The target was a bacterial NUDIX domain protein, possibly a single domain of a longer chain.

Target sequence: MKFSLLQFPHMDDRIHTVGCVAFKDKSALLVLHGESAQHLTGVWGLPGGRLDEGEDLLDAAAREFEEETGLAADKSTMVKLPTIYQGDIKRKSGEILKTFWNVFLVKDFAGELRGSDETVPQWVPIEHVSKLANLLPNTENAILEALPLFQS

Starting minibinder, 69 residues: GKTLVINGQAEIGDTTYKLQILLLPGAKEPTVNIKYQDGRLVPHSAFTDEELREIQKFARKLVREALAQ

This is the structural model for those sequences.
């Protein structure tokens, strides 16, 4: 293998956000965004969001998982995916948020699914994810990257 | 805080990959995104453990050099 530097190092001010992949049988846990969003009615994604003040990535991922799905993640079994995804998130205000998206596999969890006015969690067969009409970027890529980590 | 970004490449077999090396604020290890020349992400599962170890070793070297500046 042969390695080279292409550009001088630089600092990037994209914010870090988190996401979660959970599996049951041959399904992945997605959330459907509700009508409260002006432009994103009926958009599918993974549970996730921004970090709170002083929060690390793992704590943020576990918190967002429970807030959006009602399930309590077992943080001791969570695994960060090896890829950090880069994306643009359209917010309710119409603002575009530029992110580094850090995704965790949630191997173990407990409780009952619980939706809210903003999101409805739903188990979606993995083979059907690519057929969803409105899917946030990188959602399928993150699920597919997490699957071998879950099966190992 | 801001993320340190270092752009490199790796020639592996007959393919040249772009490397996006990211050091998050407070992180001890860089994360490396591997991409085709057109920018599409390549999953780490496409590589052997040895290849991934060599990529990580290169990323650590570049981070050390960047932080020493």
């Amino acid at each position: 293998m042969k390695f080279s530097l292409l550009q001088f190092p630089h600092m990037d001010d994209r914010i870090h956000t988190v996401g979660c992949v959970a599996f049951k049988d041959k399904s992945a846990l997605l959330v459907l965004h509700g009508e409260s969003a002006q432009h994103l009615t009926g958009v599918w994604g993974l549970p996730g969001g921004r970090l709170d003040e002083g929060e690390d990535l793992l704590d943020a991922a576990a918190r967002e998982f429970e807030e959006e799905t009602g399930l309590a993640a077992d943080k001791s079994t969570m695994v960060k995916l090896p890829t950090i995804y880069q994306g643009d998130i359209k917010r309710k205000s119409g603002e575009i948020l530029k992110t580094f998206w850090n995704v965790f596999l949630v191997k173990d969890f407990a409780g009952e699914l619980r939706g809210s006015d903003e999101t409805v969690p739903q188990w979606v067969p993995i083979e059907h994810v690519s057929k969803l009409a409105n899917l946030l970027p990188n959602t399928e890529n993150a699920i597919l990257e997490a699957l071998p980590l879950f099966q190992s | 805080g801001k993320t340190l970004v270092i752009n490199g490449q790796a020639e592996i077999g007959d393919t040249t990959y772009k490397l996006q090396i990211l050091l998050l604020p407070g992180a001890k290890e860089p994360t490396v995104n591997i991409k085709y020349q057109d920018g599409r992400l390549v999953p780490h599962s496409a590589f052997t453990d040895e290849e991934l170890r060599e990529i990580q070793k290169f990323a650590r070297k570049l981070v050390r050099e960047a932080l020493a500046q």

The site centred on the target's N-terminal stretch, Met1 to His16, with an adjoining surface formed by Pro82 to Gln86 and Phe100. The binder's first strand paired with that stretch through backbone hydrogen bonds, its helix covered the target's Met1 and Phe3, and its other strands lay against Ile84. Nothing was measured at the bench: structures and effects on binding all came from computation.

## Trial 1: Leu24 to methionine

Methionine in place of the binder's Leu24 left predicted affinity essentially unchanged. Leucine had reached from a loop to the target's His16 and Ile84. The longer methionine touched both and added Leu57, but the extra nonpolar contact did not earn it a place.

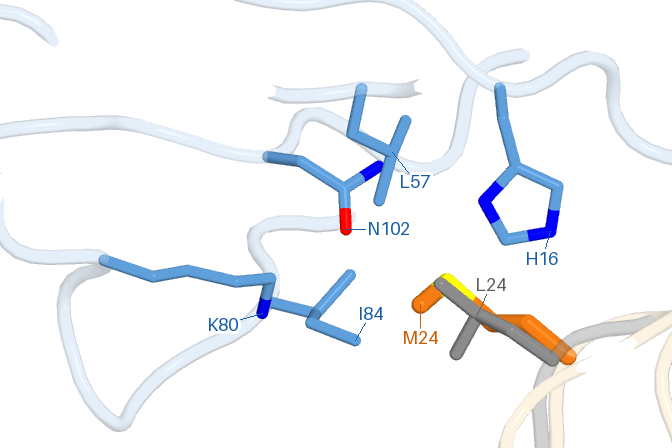
Methionine (orange) in place of Leu24 (gray), with the target's His16, Leu57, Lys80, Ile84 and Asn102 in blue. In every panel, a dashed line is a polar contact in that particular model; the text counts only contacts that most of the models share.

## Trial 2: Leu4 to tyrosine

With tyrosine in place of Leu4, on the binder's first strand, the design was predicted to bind more weakly. Tyrosine kept leucine's contact with the target's Met11 and also reached Pro9. Perhaps the bulky ring fitted awkwardly beside the paired strands; the swap was dropped.

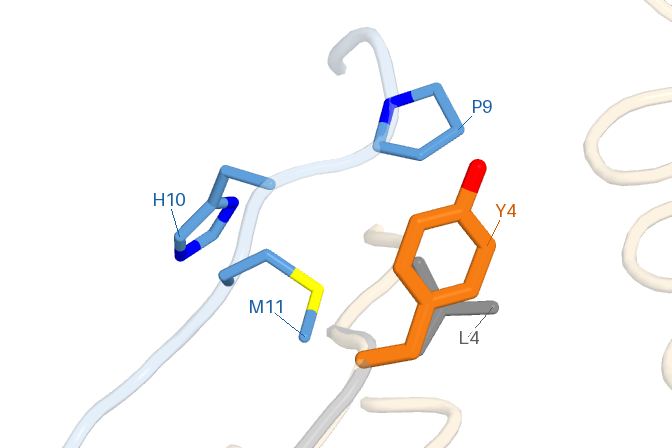
Tyrosine in place of Leu4, near the target's Pro9, His10 and Met11.

## Trial 3: Leu24 to lysine

Lysine in place of Leu24 was predicted to be tolerated, without gain. It stayed against the target's His16 and traded Ile84 for Leu57, suggesting that this position did not need a purely hydrophobic side chain. The starting design remained the best design so far.

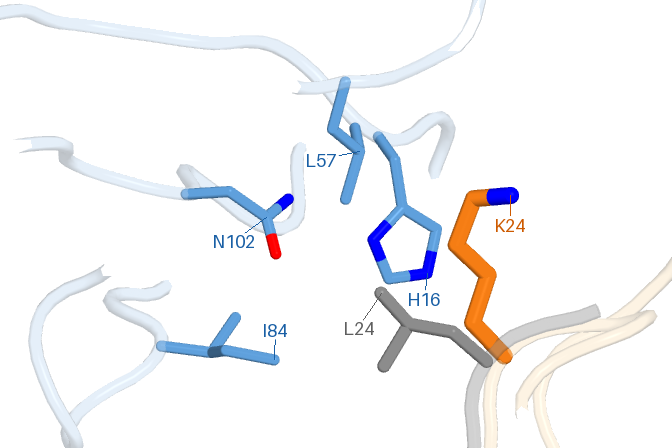
Lysine in place of Leu24, with the target's His16, Leu57, Ile84 and Asn102.

## Trial 4: Leu24 to proline

Proline in place of Leu24 was favored by the calculation. It kept only the target's His16 and gave up Ile84, so contacts did not explain the gain. Unlike leucine, methionine or lysine, proline restricts the backbone, and it may have steadied the loop in a suitable shape. This became the best design so far.

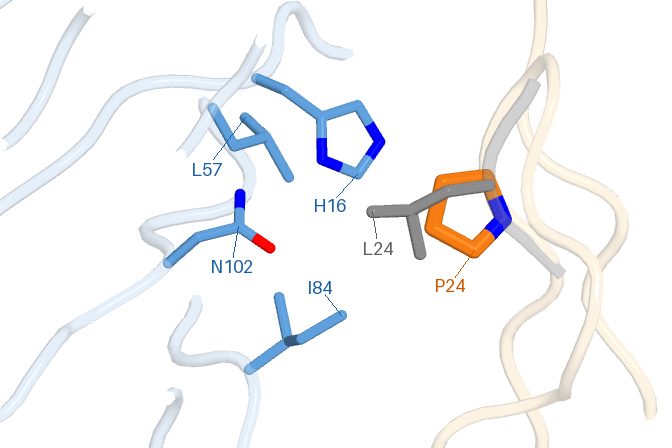
Proline in place of Leu24, with the target's His16, Leu57, Ile84 and Asn102.

## Trial 5: Glu11 to aspartate

Aspartate in place of the binder's Glu11 made no real difference to predicted binding. Both acids lay against the target's Lys2 and shared a backbone hydrogen bond with it, a bond that does not depend on side-chain length. Glutamate stayed.

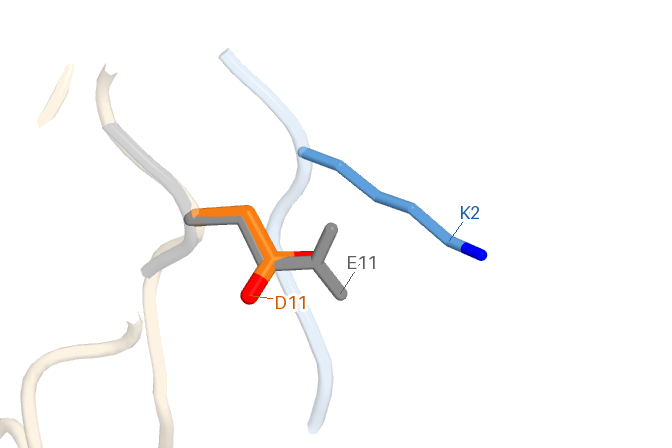
Aspartate in place of Glu11, beside the target's Lys2.

## Trial 6: Pro43 to phenylalanine

Predicted affinity increased with phenylalanine in place of Pro43. From its binder loop, proline had only grazed the target's Glu145, whereas phenylalanine settled against Asn141, Leu144 and Glu145 on a target helix. The broad ring probably helped by covering the leucine and the carbon portions of its polar neighbours. Although the binder's Leu19 lost touch with the target's Phe3, the best design so far now carried both Pro24 and Phe43.

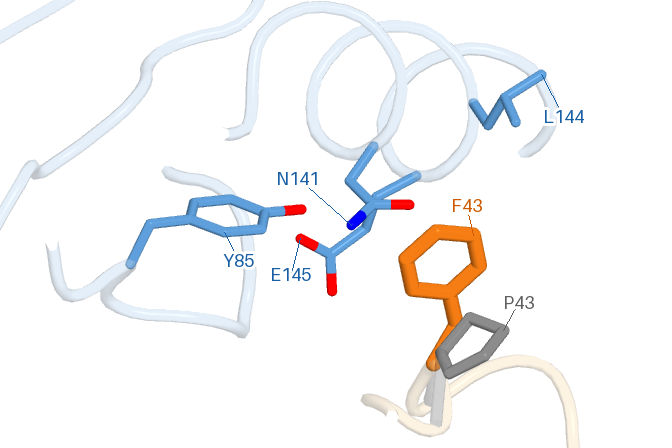
Phenylalanine in place of Pro43, with the target's Tyr85, Asn141, Leu144 and Glu145.

## Trial 7: Phe58 to isoleucine

Isoleucine in place of Phe58, in the binder's helix, was predicted to be severely damaging. Phenylalanine had rested against the target's Phe3 and Ser4, while isoleucine met Phe3 and Leu5. That modest shift hardly explained so large an effect. Isoleucine is shorter and branches next to the backbone, so it may have filled the space poorly or suited the helix less well. Phe58 was retained.

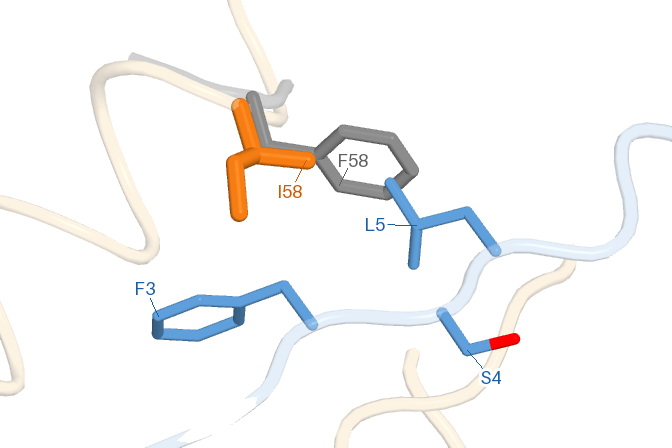
Isoleucine in place of Phe58, near the target's Phe3, Ser4 and Leu5.

## Trial 8: Phe58 to methionine

Methionine in place of Phe58 scarcely moved the predicted affinity. It contacted the target's Met1 and Phe3 but not Ser4, and the binder's Ile6, Leu19 and Ile21 also met Phe3. Meanwhile, backbone hydrogen bonds from the binder's Asn7 to the target's Gln7 and from Glu11 to the target's Lys2 were lost, along with Glu11's packing there. Gains and losses may have cancelled, and an aromatic ring seemed dispensable. The swap was not kept.

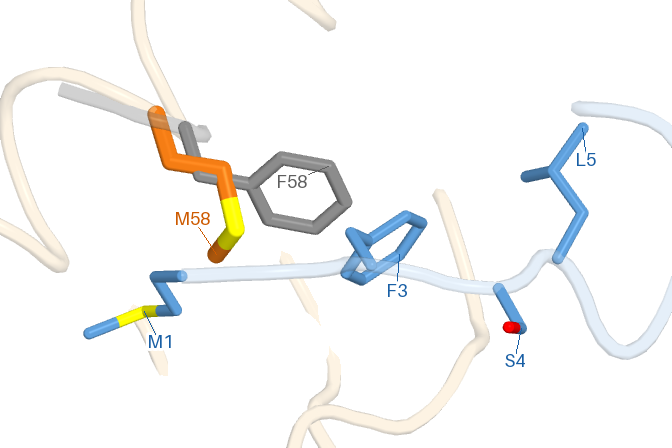
Methionine in place of Phe58, with the target's Met1, Phe3, Ser4 and Leu5.

## Trial 9: Glu11 to aspartate with Phe43 present

Aspartate in place of Glu11, now alongside Phe43, was again neutral in the calculation. Its contacts with the target's Lys2 matched glutamate's. The binder's Leu19 regained the target's Phe3, to no evident benefit, and glutamate stayed.

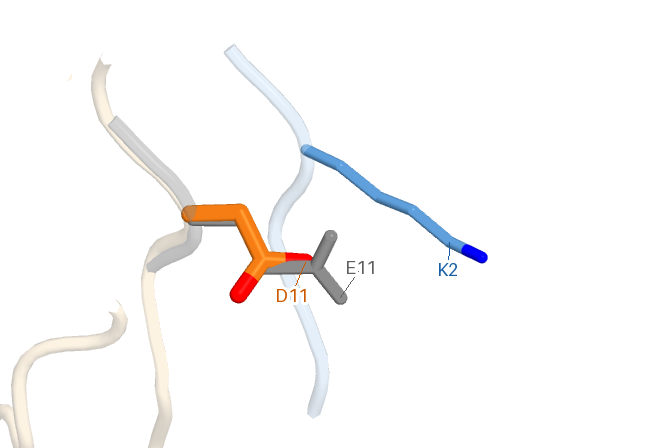
Aspartate in place of Glu11, next to the target's Lys2.

## Trial 10: Ile6 to phenylalanine

The modelled interface neither improved nor deteriorated with phenylalanine in place of Ile6. This first-strand position kept the target's Pro9 and gained Leu5, which the binder's Leu62 also reached. However, the binder's Asn7 lost its hydrogen bonds to Gln7, and Ala66 left Pro9. The larger ring apparently traded contacts evenly, and it was not adopted.

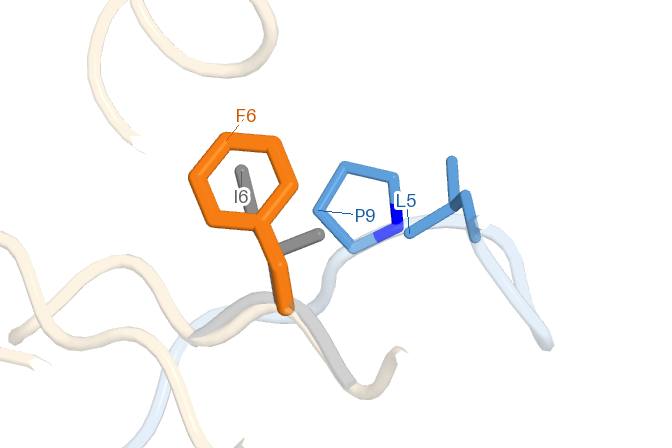
Phenylalanine in place of Ile6, near the target's Leu5 and Pro9.

## Trial 11: Val5 to threonine

Threonine in place of the binder's Val5 was predicted to bind about as well. It preserved both the packing and the backbone hydrogen bond with the target's His10, probably because it shares valine's branched, strand-friendly shape. Valine remained.

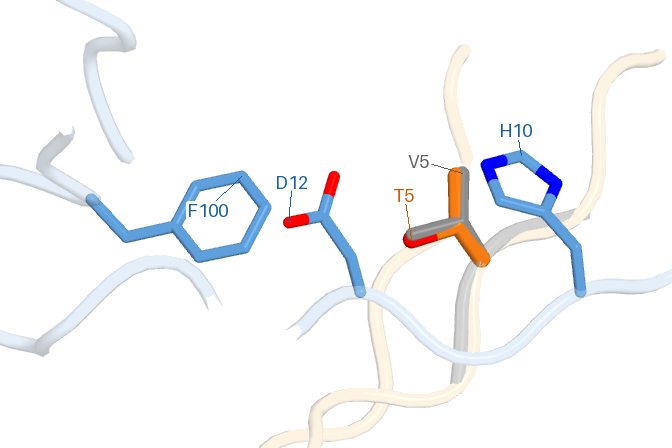
Threonine in place of Val5, with the target's His10, Asp12 and Phe100.

## Trial 12: Glu54 to serine

Serine in place of Glu54, in the binder's helix, had no appreciable effect on computed binding and was set aside. Like glutamate, it touched the target's Met1 and Phe3, nonpolar side chains with little use for a charge.

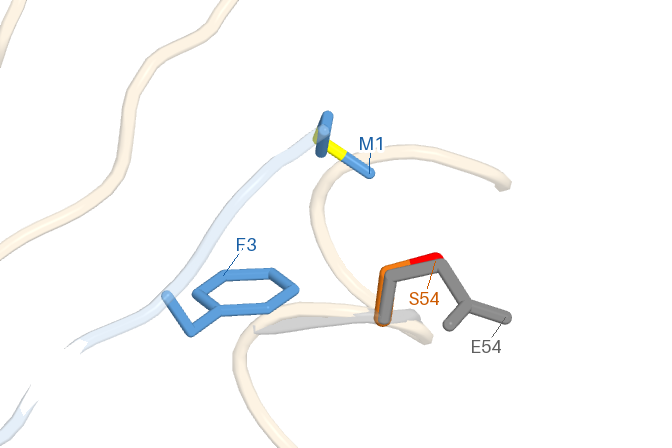
Serine in place of Glu54, beside the target's Met1 and Phe3.

## Trial 13: Glu54 to alanine

Predicted affinity held level with alanine in place of Glu54. Even a methyl group maintained contact with the target's Met1 and Phe3, suggesting that the outer part of glutamate contributed little. The best design so far was unchanged.

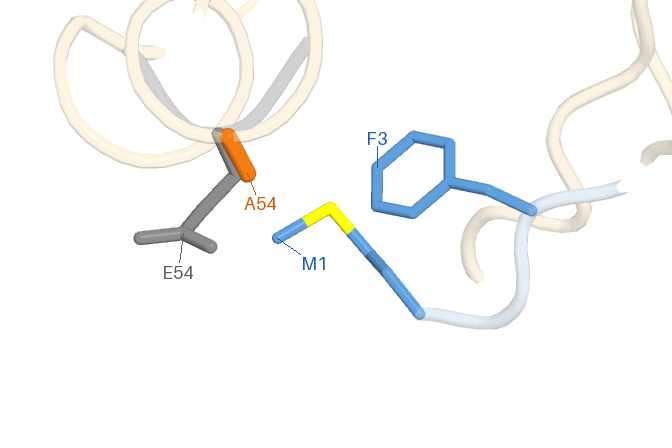
Alanine in place of Glu54, beside the target's Met1 and Phe3.

## Trial 14: Leu4 to isoleucine

The calculation showed no preference for isoleucine in place of Leu4. Both touched the target's Met11. Given the tyrosine result, this position seemed to suit a medium-sized aliphatic side chain, whatever its branching. Leucine was kept.

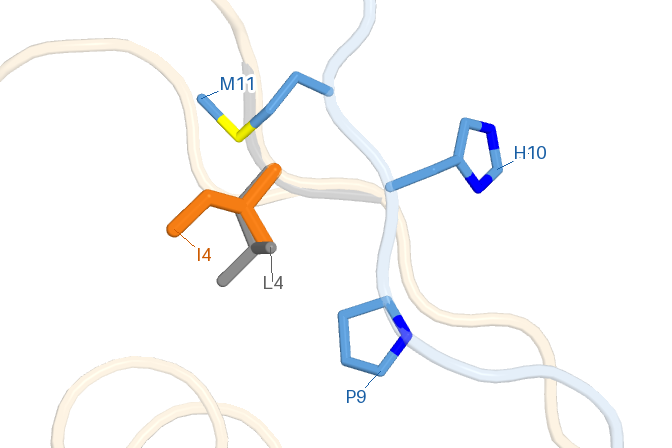
Isoleucine in place of Leu4, near the target's Pro9, His10 and Met11.

## Trial 15: Ala66 to valine

Valine in place of Ala66, near the end of the binder's helix, was predicted to be tolerated but no better. It met the target's Pro9 as alanine had, and the binder's Leu19 returned to Phe3. The added bulk found no new partner and was not carried forward.

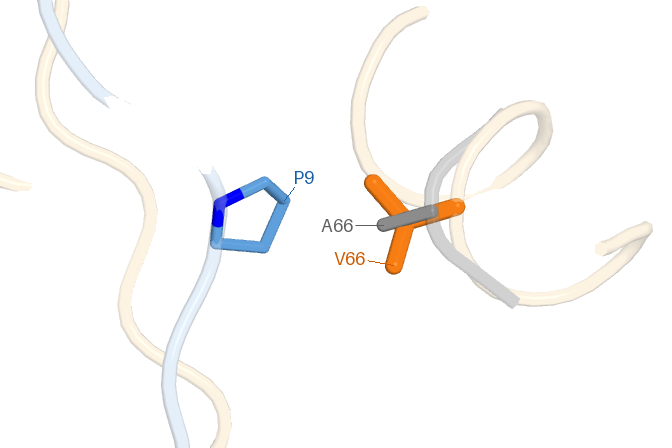
Valine in place of Ala66, next to the target's Pro9.

## Trial 16: Phe58 to tyrosine

With tyrosine in place of Phe58, predicted binding stayed much the same. The ring still met the target's Phe3, and hydrogen bonds to the backbone of Ser4 and Leu5 replaced the packing against Ser4. Phe3 gained the binder's Leu19 but lost Glu54. The new bonds may only have repaid the cost of taking a hydroxyl out of water, and phenylalanine stayed.

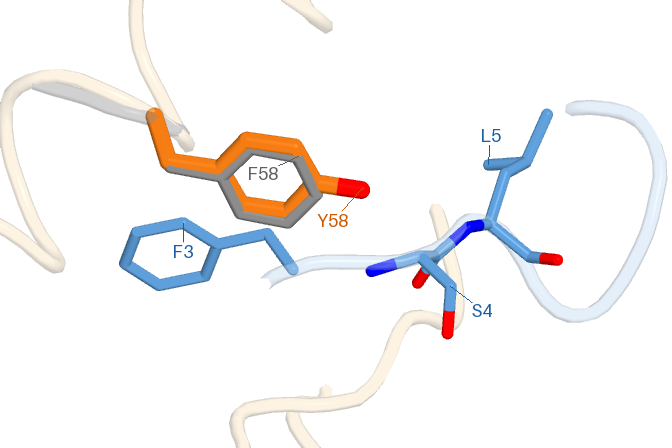
Tyrosine in place of Phe58, with the target's Phe3, Ser4 and Leu5.

## Trial 17: Glu11 to leucine

Leucine in place of Glu11 was neither favored nor disfavored by the calculation. The backbone hydrogen bond to the target's Lys2 survived, the packing against it did not, and the binder's Leu19 touched Phe3 again. An acid opposite that lysine therefore seemed optional, though glutamate was retained.

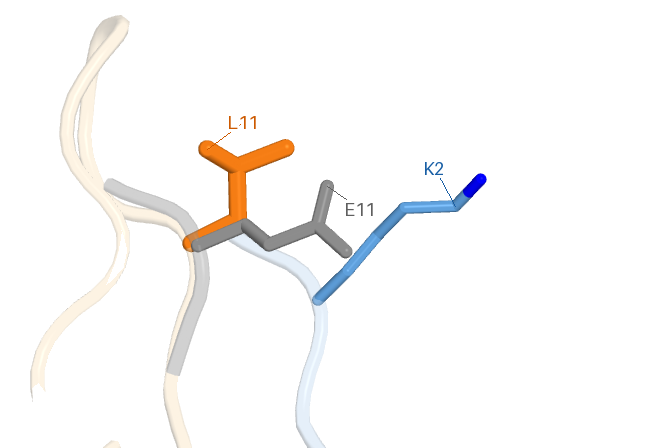
Leucine in place of Glu11, beside the target's Lys2.

## Trial 18: Gly1 to methionine

Methionine in place of the binder's Gly1 left the modelled interface about as good as before. Neither residue made lasting contact with the target from this loop position, and the swap was not kept.

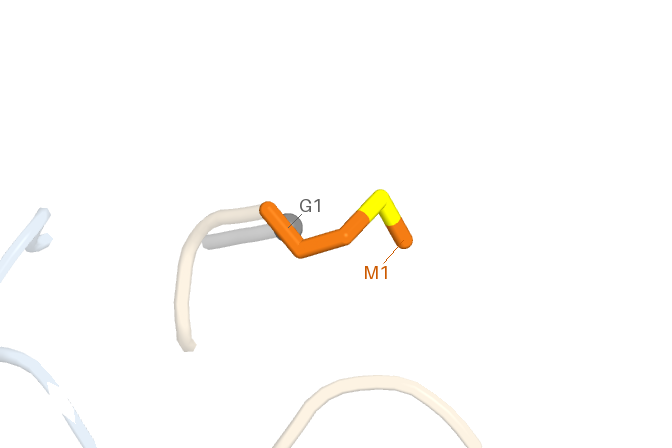
Methionine in place of Gly1, with no target residue close enough to draw.

## The final design and the target's preferences

The best design overall came from trial 6, with proline in place of Leu24 and phenylalanine in place of Pro43. It was predicted to bind far more tightly than the starting design, and its interface was modelled with confidence.

Final sequence: GKTLVINGQAEIGDTTYKLQILLPPGAKEPTVNIKYQDGRLVFHSAFTDEELREIQKFARKLVREALAQ

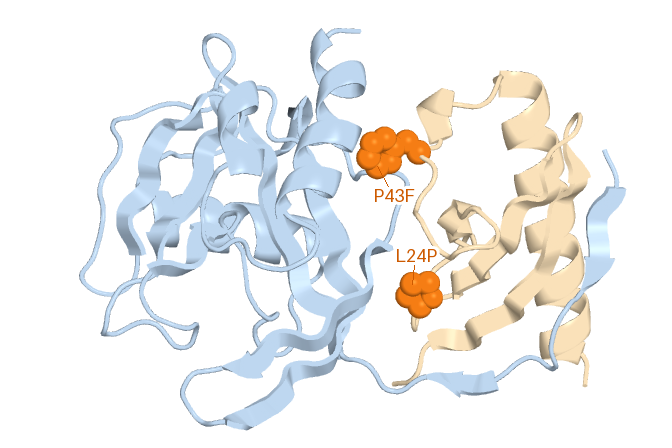
The final complex, with the target pale blue, the binder pale orange and the side chains changed from the start as orange spheres.

The predictions favored a binder that pairs a strand with the target's N-terminal stretch, here through the backbone of binder residues 3, 5, 7, 9 and 11. The binder's Leu22, Thr31 and Asn33 engaged the target's Ile84, although these were never varied.

Among the positions tested, the calculations favored proline at 24, beside the target's His16, and a large aromatic ring at 43, against Asn141, Leu144 and Glu145. Position 58, facing the target's Phe3, accepted phenylalanine, tyrosine or methionine, and position 4, against Met11, accepted leucine or isoleucine. Positions 1, 5, 6, 11, 54 and 66 tolerated the alternatives tried. The choices to avoid, by prediction, were tyrosine at 4 and above all isoleucine at 58, and extra contacts alone were no guarantee of tighter modelled binding.